# Designing a minibinder against an S1 motif domain-containing protein

The target is an S1 motif domain-containing protein from Hyphomicrobiales.

Target sequence: MNIPTDKIKKCDWSGGKVIKEMVEQTGAKISVEDSGTITIASSDKDAIESAKVRIHQIVDEPEVGEIYKGKVVKVVNFGAFVNFFGPRDGLVHISQLSNERTSQVTDVVNENDDVFVKLIGFDDRGKSKLTMKGINQESGLEESGASESNSKPEKNKQRRKKKD

Starting binder: GYYLLARFRADDDMYPSILIDDNGRFYHGFTESEEEYEYGYVYPDDEDFVELKDEEEVELFFEYYSDRALRRFRRSLRRWREENQ

Backbone model:
């Protein structure tokens, strides 16, 4: 398995911590060469496959517009934090939890729930913005034509002129 | 009434905002770029604001989105408390 050399830093970001966690979680022996070659060794085929999936999630970047299966890791009154792509968490704002108005986050999701979320962008700090609008939570498929509700609010489009 | 402690610009002239009421409770909602901002006070608008649990939850909100807004929130809250308590 080979990765781009600029992605090697992500695998070794905290002094090999990422690799150590993968070895503990998968049971496979993992080594990374400066050339970008990753060697995965185990007598257990399932451990090798788990390591491949985990490495892919770390070295690849999530794509805006794609839907991911994630896990709710924290609920706050303004939304839910969801782990959706390897170690990455994103926020589903309370307005993005459902096609309908949500009064309380816990009416829709709770901690440790599995959810399907769409990556819709990144904030100024590079944090992932997620939505659950228009996404069937049983199938993980986007419902065509029904997702326009993420547009501008229906507030008055006439310029609200205040005194200048 | 409600006092606007801090906001930042999101997409399309919408401003995610944090307000505080006379009892010191925090609220999150959206304000518009043309909305009058006078001495930090904002006219109450509607039910679209959601009450936040406490100051720690407000800080988490800004830490996720904007360091500049977090610093403004802290400054504004200190000023509000000096004037109201």
């Amino acid at each position: 398995m080979n990765i781009p050399t600029d992605k090697i830093k992500k695998c070794d970001w905290s002094g090999g911590k990422v690799i150590k966690e993968m070895v503990e979680q998968t049971g496979a022996k993992i080594s990374v060469e400066d050339s970008g070659t990753i060697t995965i060794a185990s007598s257990d085929k399932d451990a090798i496959e788990s390591a491949k999936v985990r490495i892919h999630q770390i070295v690849d970047e999530p794509e805006v517009g794609e839907i991911y299966k994630g896990k709710v890791v924290k609920v706050v009154n303004f939304g839910a934090f969801v782990n959706f792509f390897g170690p990455r968490d994103g926020l589903v704002h309370i307005s993005q939890l459902s096609n309908e108005r949500t009064s309380q986050v816990t009416d829709v999701v709770n901690e440790n729930d599995d959810v399907f979320v769409k990556l819709i962008g990144f904030d100024d700090r590079g944090k992932s913005k997620l939505t659950m609008k228009g996404i069937n939570q049983e199938s993980g498929l986007e419902e065509s034509g029904a997702s326009e509700s993420n547009s501008k609010p229906e507030k008055n489009k006439q310029r609200r002129k205040k005194k200048d | 009434g409600y006092y606007l402690l801090a906001r930042f610009r999101a997409d399309d002239d919408m401003y995610p905002s944090i307000l505080i009421d006379d009892n010191g409770r925090f609220y999150h909602g959206f304000t518009e770029s043309e909305e009058e901002y006078e001495y930090g006070y904002v006219y109450p608008d509607d039910e679209d604001f959601v009450e936040l649990k406490d100051e720690e939850e407000v800080e988490l909100f800004f830490e996720y989105y904007s360091d500049r807004a977090l610093r403004r929130f802290r400054r504004s809250l200190r000023r509000w408390r000096e004037e109201n308590q």

All structures here are computed, and every outcome reflects a prediction about the interface, not a measured affinity.

## 1. Glu57 to Leu

Mutating binder Glu57 to Leu gives a large predicted loss. From the binder's second helix, Glu57 lies against target Val76, Asn77 and Phe78 and hydrogen-bonds to the Asn77 backbone. Leucine's side chain cannot make that bond, which may be why the complex can no longer be modelled reliably. The starting design remains the parent.

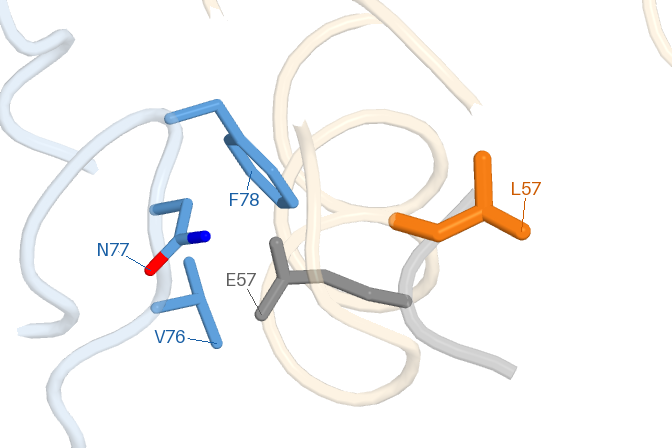
Glu57 to Leu on the parent's pose beside target Val76, Asn77 and Phe78, with the old side chain gray, the new one orange and target residues blue. In every panel, a dashed line is a polar contact in that particular model; the text goes by what most predictions agree on, which may be fewer bonds.

## 2. Glu35 to His

Changing Glu35 to His leaves predicted affinity about the same. This first-helix glutamate only grazes target Arg160, and histidine finds no lasting partner. The binder repositions and its Glu32 stops resting against target Lys155, apparently at little cost. The mutation is not kept.

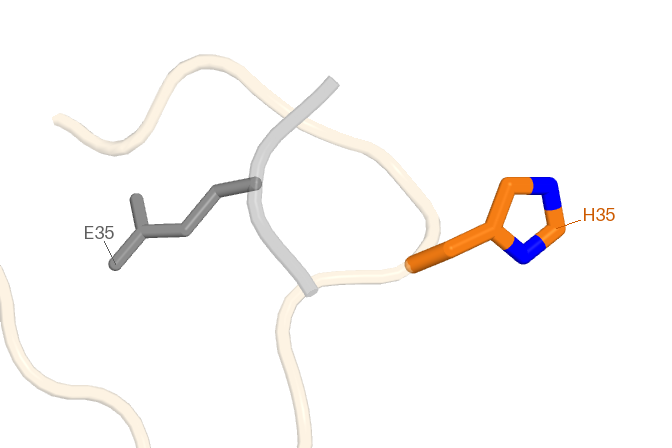
Glu35 to His, with no target residue near enough to draw.

## 3. Asp67 to Glu

Asp67 to Glu is predicted to be neutral. Asp67, in the third helix, forms a salt bridge with target Arg125, whereas the longer glutamate merely brushes it as the binder shifts. That bridge seems dispensable, and the parent stands.

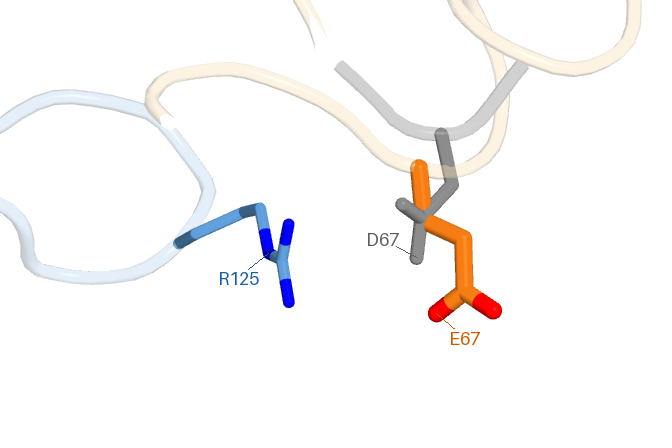
Asp67 to Glu beside target Arg125.

## 4. Tyr64 to Trp

With Tyr64 to Trp, predicted affinity is higher. The second-helix tyrosine sits against target Phe81, Leu91 and Lys127 and hydrogen-bonds to the backbone of Leu91 and Ser128. Tryptophan gives up those bonds but keeps the packing and extends it to Gly90, while binder Lys53 reaches target Asn77. The broader ring probably covers this largely nonpolar strand surface better. This design becomes the parent.

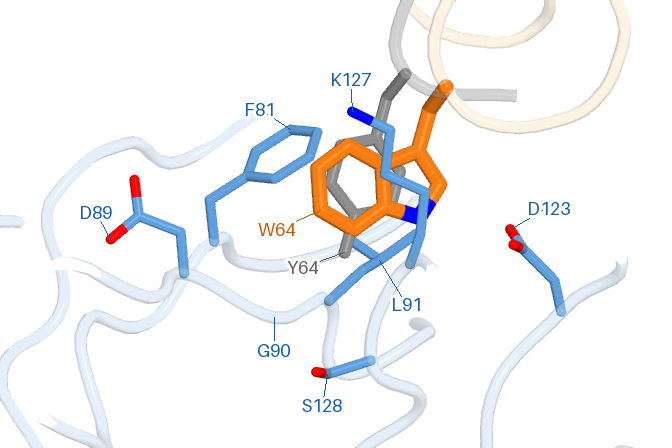
Tyr64 to Trp among target Phe81, Gly90, Leu91, Lys127 and Ser128.

## 5. Asp45 to Phe, Asp48 to Glu and Glu57 to Asp

Together, Asp45 to Phe, Asp48 to Glu and Glu57 to Asp are predicted to destabilize the complex severely. No dependable binding mode emerges, and all are dropped. In the parent, loop residue Asp45 has no regular partner and Asp48 only skims target Arg101. Suspicion falls on Asp57, which may be too short to reach the target's Asn77 backbone, but this design cannot separate the effects.

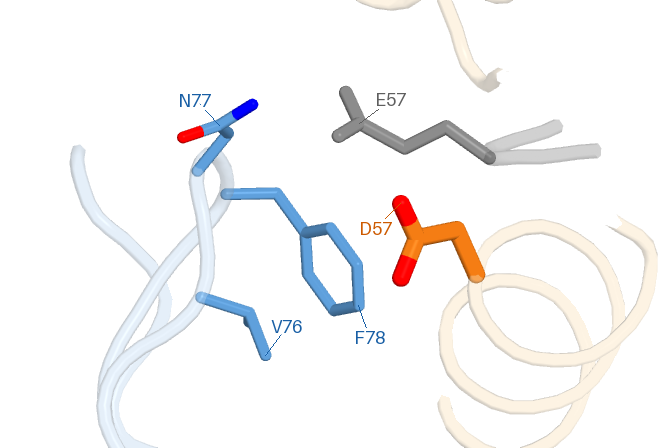
Glu57 to Asp beside target Val76, Asn77 and Phe78.

## 6. Glu36 to Asp

Glu36 to Asp is expected to enhance affinity. Neither side chain at this first-helix position touches the target consistently, so the contacts offer no explanation. The new parent carries Asp36 along with Trp64.

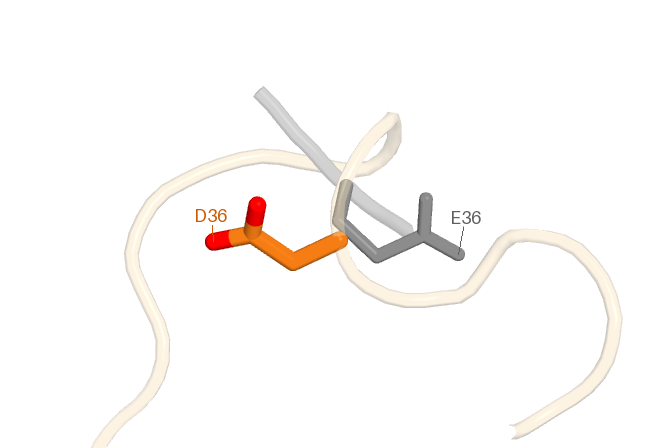
Glu36 to Asp, with no target residue in drawing range.

## 7. Asp13 to Ser

Predicted affinity is lower for Asp13 to Ser. The binder settles differently, but this loop position makes no persistent target contact before or after, leaving the cause unclear. Asp13 stays.

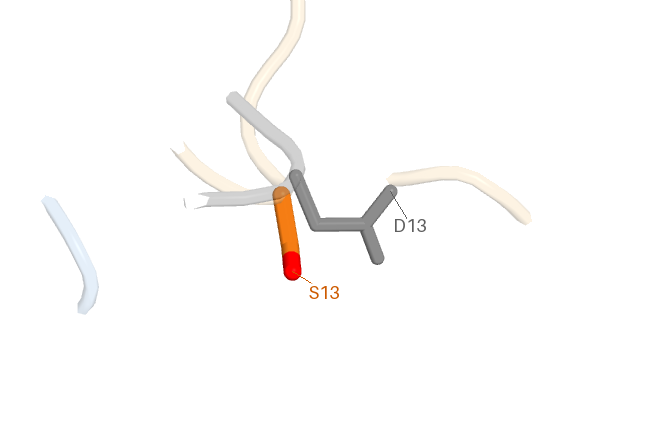
Asp13 to Ser, with no target residue close enough to show.

## 8. Trp64 to Tyr

Returning Trp64 to Tyr is predicted to impair binding substantially. Tyrosine touches the same target residues, Phe81, Gly90, Leu91 and Lys127, and binder Asp67 even gains contact with target Arg125. The smaller ring may bury less surface, though the contacts alone do not account for so large a drop. Trp64 is retained.

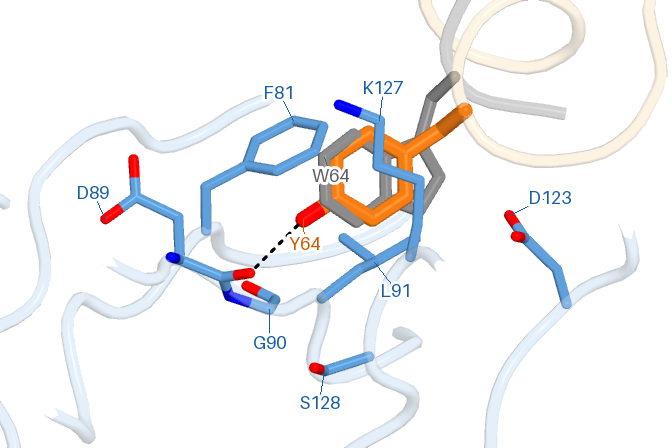
Trp64 to Tyr among target Phe81, Gly90, Leu91 and Lys127.

## 9. Asp48 to Glu

On its own, Asp48 to Glu brings a predicted loss. Aspartate makes glancing contact with target Arg101, and glutamate adds only an equally faint touch on Asn156. Nothing there explains the decline, but it suggests this mutation may have contributed in design 5. The parent is unchanged.

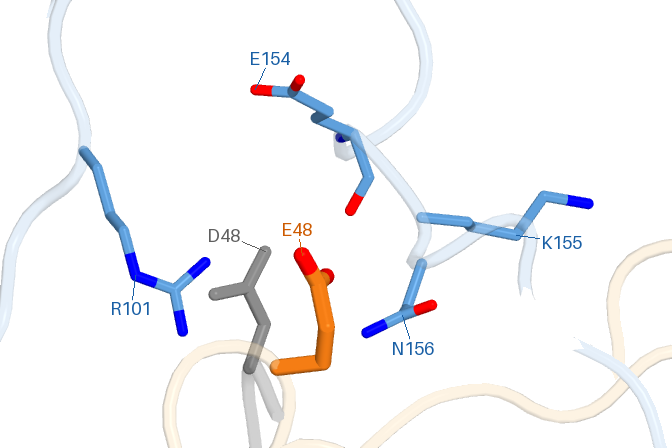
Asp48 to Glu near target Arg101 and Asn156.

## 10. Met14 to Phe

Met14 to Phe makes no real difference to predicted affinity. Neither the parent's methionine nor the new ring engages the target steadily from this loop. As the binder moves, its Val50 meets target Ile94 and its Asp11 loses a salt bridge to target Lys129, changes that may offset each other. The parent keeps Met14.

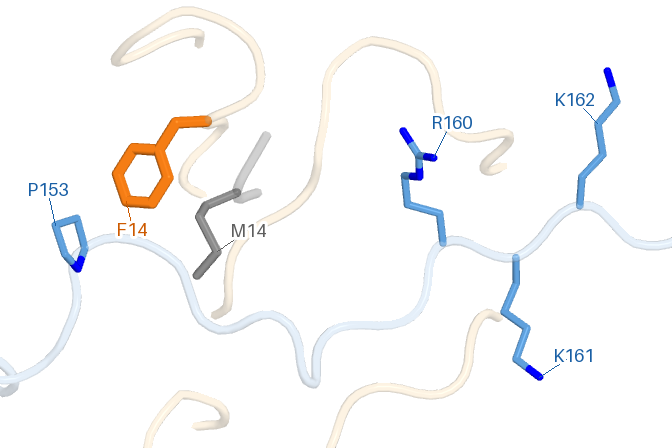
Met14 to Phe, with target Pro153, Arg160, Lys161 and Lys162.

## 11. Leu52 to Ala

Leu52 to Ala is expected to reduce affinity sharply. This loop leucine nestles against target Asn77 and Phe78, the patch that Glu57 also uses. A methyl group probably leaves too much of it uncovered, and the binder's placement becomes uncertain. Leu52 stays.

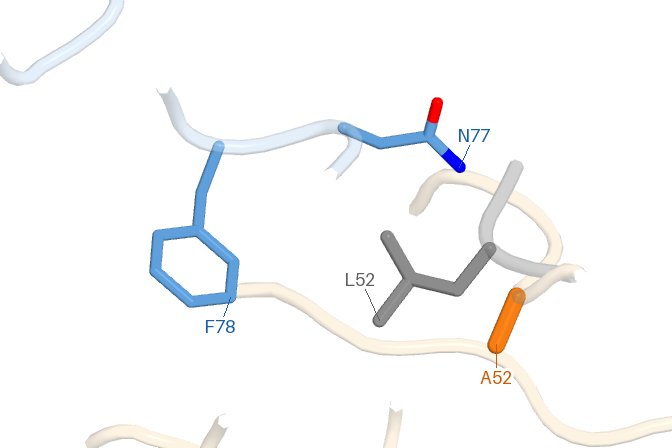
Leu52 to Ala beside target Asn77 and Phe78.

## 12. Trp64 to Leu

Predicted affinity is far lower with Trp64 to Leu. Of the target residues around the tryptophan, leucine holds only Leu91. The shifted binder gains a backbone hydrogen bond between its Tyr65 and target Arg125, but loses the Asp11 bridge to target Lys129, the Leu52 contact with target Asn77 and the Leu60 contact with target Phe81. Hydrophobicity without a broad ring appears insufficient, so Trp64 remains.

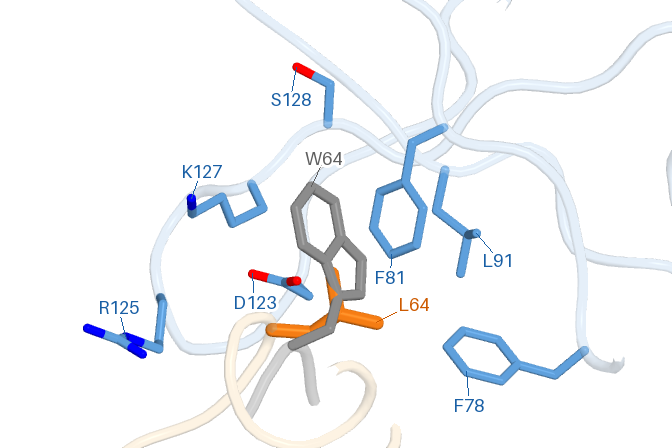
Trp64 to Leu among target Phe81, Leu91 and Lys127.

## 13. Leu60 to Phe

Leu60 to Phe is predicted to destabilize the complex. One helical turn from Trp64, the leucine leans on target Lys74 and Phe81. Phenylalanine keeps these and adds Val76, so extra contact does not guarantee a predicted gain. The rigid ring may fit the space awkwardly, and it is not adopted.

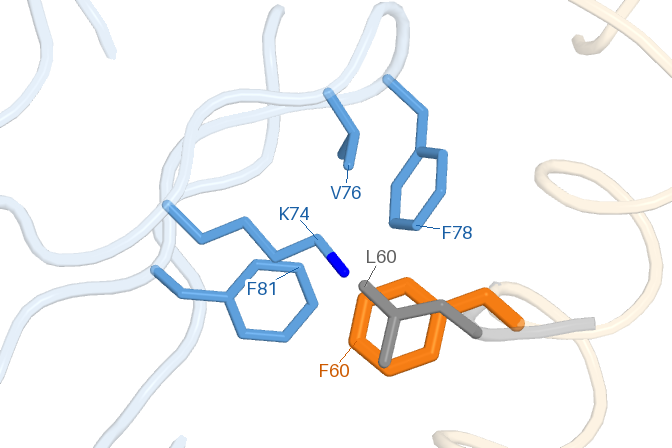
Leu60 to Phe beside target Lys74, Val76 and Phe81.

## 14. Met14 to Phe, Asp36 to Glu and Leu60 to Ile

Combining Met14 to Phe, Asp36 to Glu and Leu60 to Ile yields a predicted gain. Phe14 now rests on target His93, Ile60 keeps target Phe81 but releases Lys74, and position 36 still has no partner. The binder reseats, and its Leu52 leaves target Asn77. Binder Arg9 gains a salt bridge to target Asp124, Ala10 bonds to that residue backbone to backbone, and Asp11 settles against target Asp123.

This engagement of the binder's early loop may explain the result. No single mutation earns the credit: Phe14 alone was neutral, Glu36 undoes an earlier predicted gain, and Ile60 has not been tested alone. All three pass into the new parent.

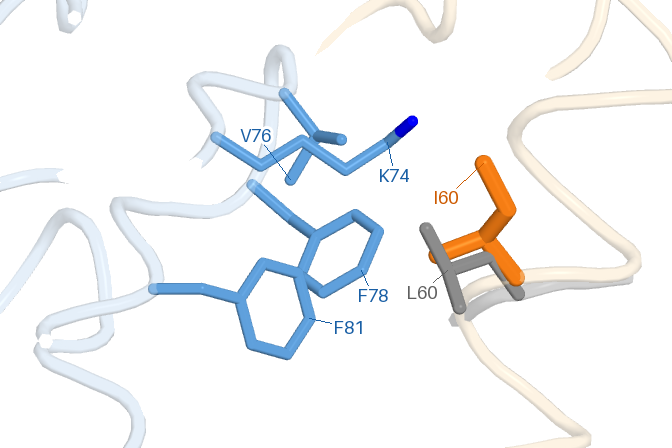
Leu60 to Ile near target Lys74 and Phe81.

## 15. Ala10 to Ile, Glu32 to Arg and Val50 to Ile

The loop mutations Ala10 to Ile, Glu32 to Arg and Val50 to Ile produce a steep predicted loss. Ile10 preserves the backbone bond to target Asp124. Arg32 trades a fleeting touch on target Gln96 for contact with Gln158, and Ile50 keeps target Ile94 but loses Asn77.

In the altered pose, binder His28 lies against target His93 and Trp64 reaches target Asp89. However, binder Phe14 leaves His93, and Asp11 no longer presses on target Asp123 and Lys129. Loosening that loop is a plausible cause, though it cannot be pinned on one mutation. None is kept.

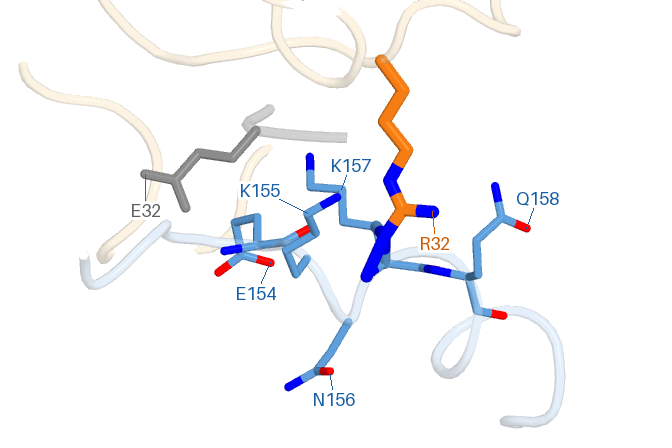
Glu32 to Arg near target residues Glu154 through Gln158.

## 16. Glu57 to Trp

Glu57 to Trp is predicted to impair binding heavily. The binder has no trustworthy placement and is discarded. Tryptophan is bulky and cannot mimic a carboxylate accepting a hydrogen bond from the target's Asn77 backbone.

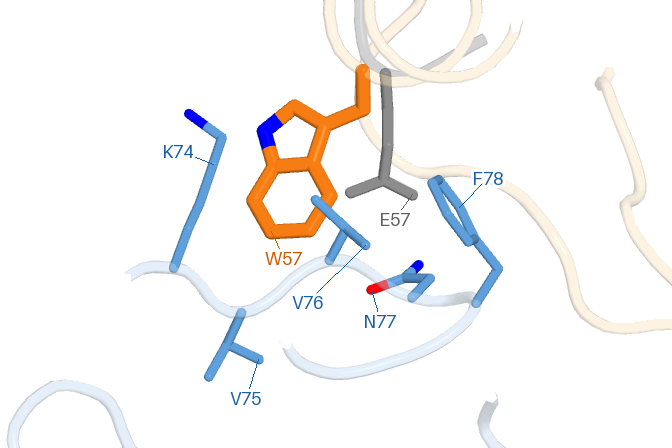
Glu57 to Trp on the parent's pose beside target Val76, Asn77 and Phe78.

## 17. Glu63 to Gln

Predicted affinity holds level with Glu63 to Gln. Both residues hydrogen-bond to target Arg125 through their own backbone, which probably makes the side-chain charge unimportant. The parent keeps Glu63.

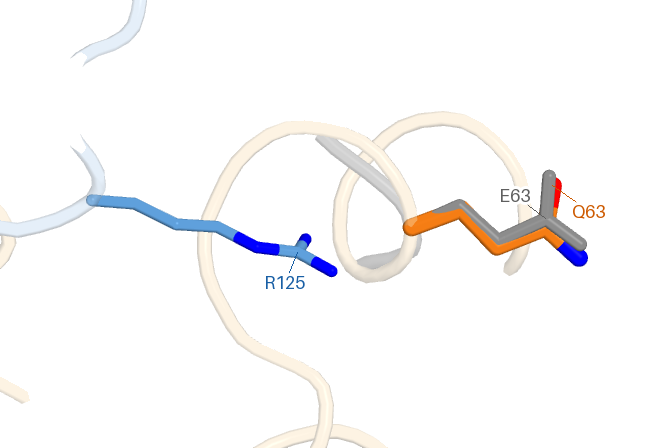
Glu63 to Gln beside target Arg125.

## 18. Glu57 to Val

Glu57 to Val is expected to reduce affinity greatly. Again the complex cannot be modelled with confidence, and the parent stands. Leu, Trp and Val lack the carboxylate, while Asp, tested only in combination, has less reach. The target's Val76 to Phe78 segment seems to require both glutamate's length and its hydrogen bond.

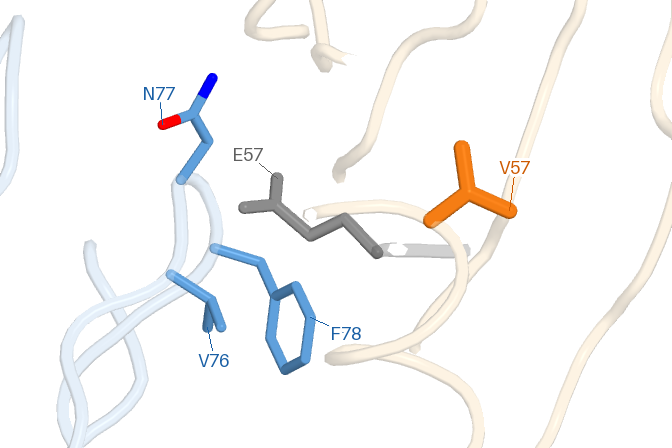
Glu57 to Val on the parent's pose beside target Val76, Asn77 and Phe78.

## What this target wants from a binder

The best overall is design 14, which differs from the start by Met14 to Phe, Leu60 to Ile and Tyr64 to Trp. Its interface is modelled confidently and its predicted affinity is far higher.

Final binder: GYYLLARFRADDDFYPSILIDDNGRFYHGFTESEEEYEYGYVYPDDEDFVELKDEEEVEIFFEWYSDRALRRFRRSLRRWREENQ

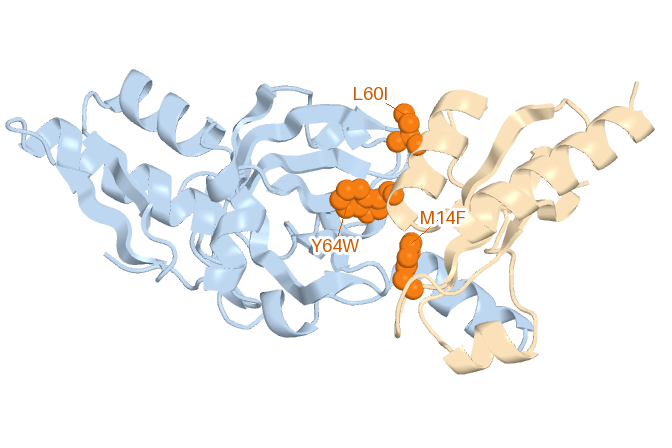
The final complex, with the target pale blue, the binder pale orange and side chains that differ from the start as orange spheres.

The predictions favor three binder anchors: Glu57 bonded to the target's Asn77 backbone, a sizeable nonpolar Leu52 against target Phe78, and the broad ring of Trp64 over target Phe81, Gly90, Leu91 and Lys127. At position 60, beside target Phe81, they favor an aliphatic Leu or Ile.

The best model also holds binder residues 9 to 11 against target Asp123, Asp124 and Lys129, gathers binder Phe14, His28 and Phe30 around target His93, and pairs binder Asp48 with target Arg101, though these contributions are less well isolated. Binder positions 35, 63 and 67 tolerate the substitutions tried.

The predictions argue most strongly against replacing Glu57 or shrinking Leu52 or Trp64. They also disfavor Phe60, Glu48 and Ser13, the last two for reasons the contacts do not reveal.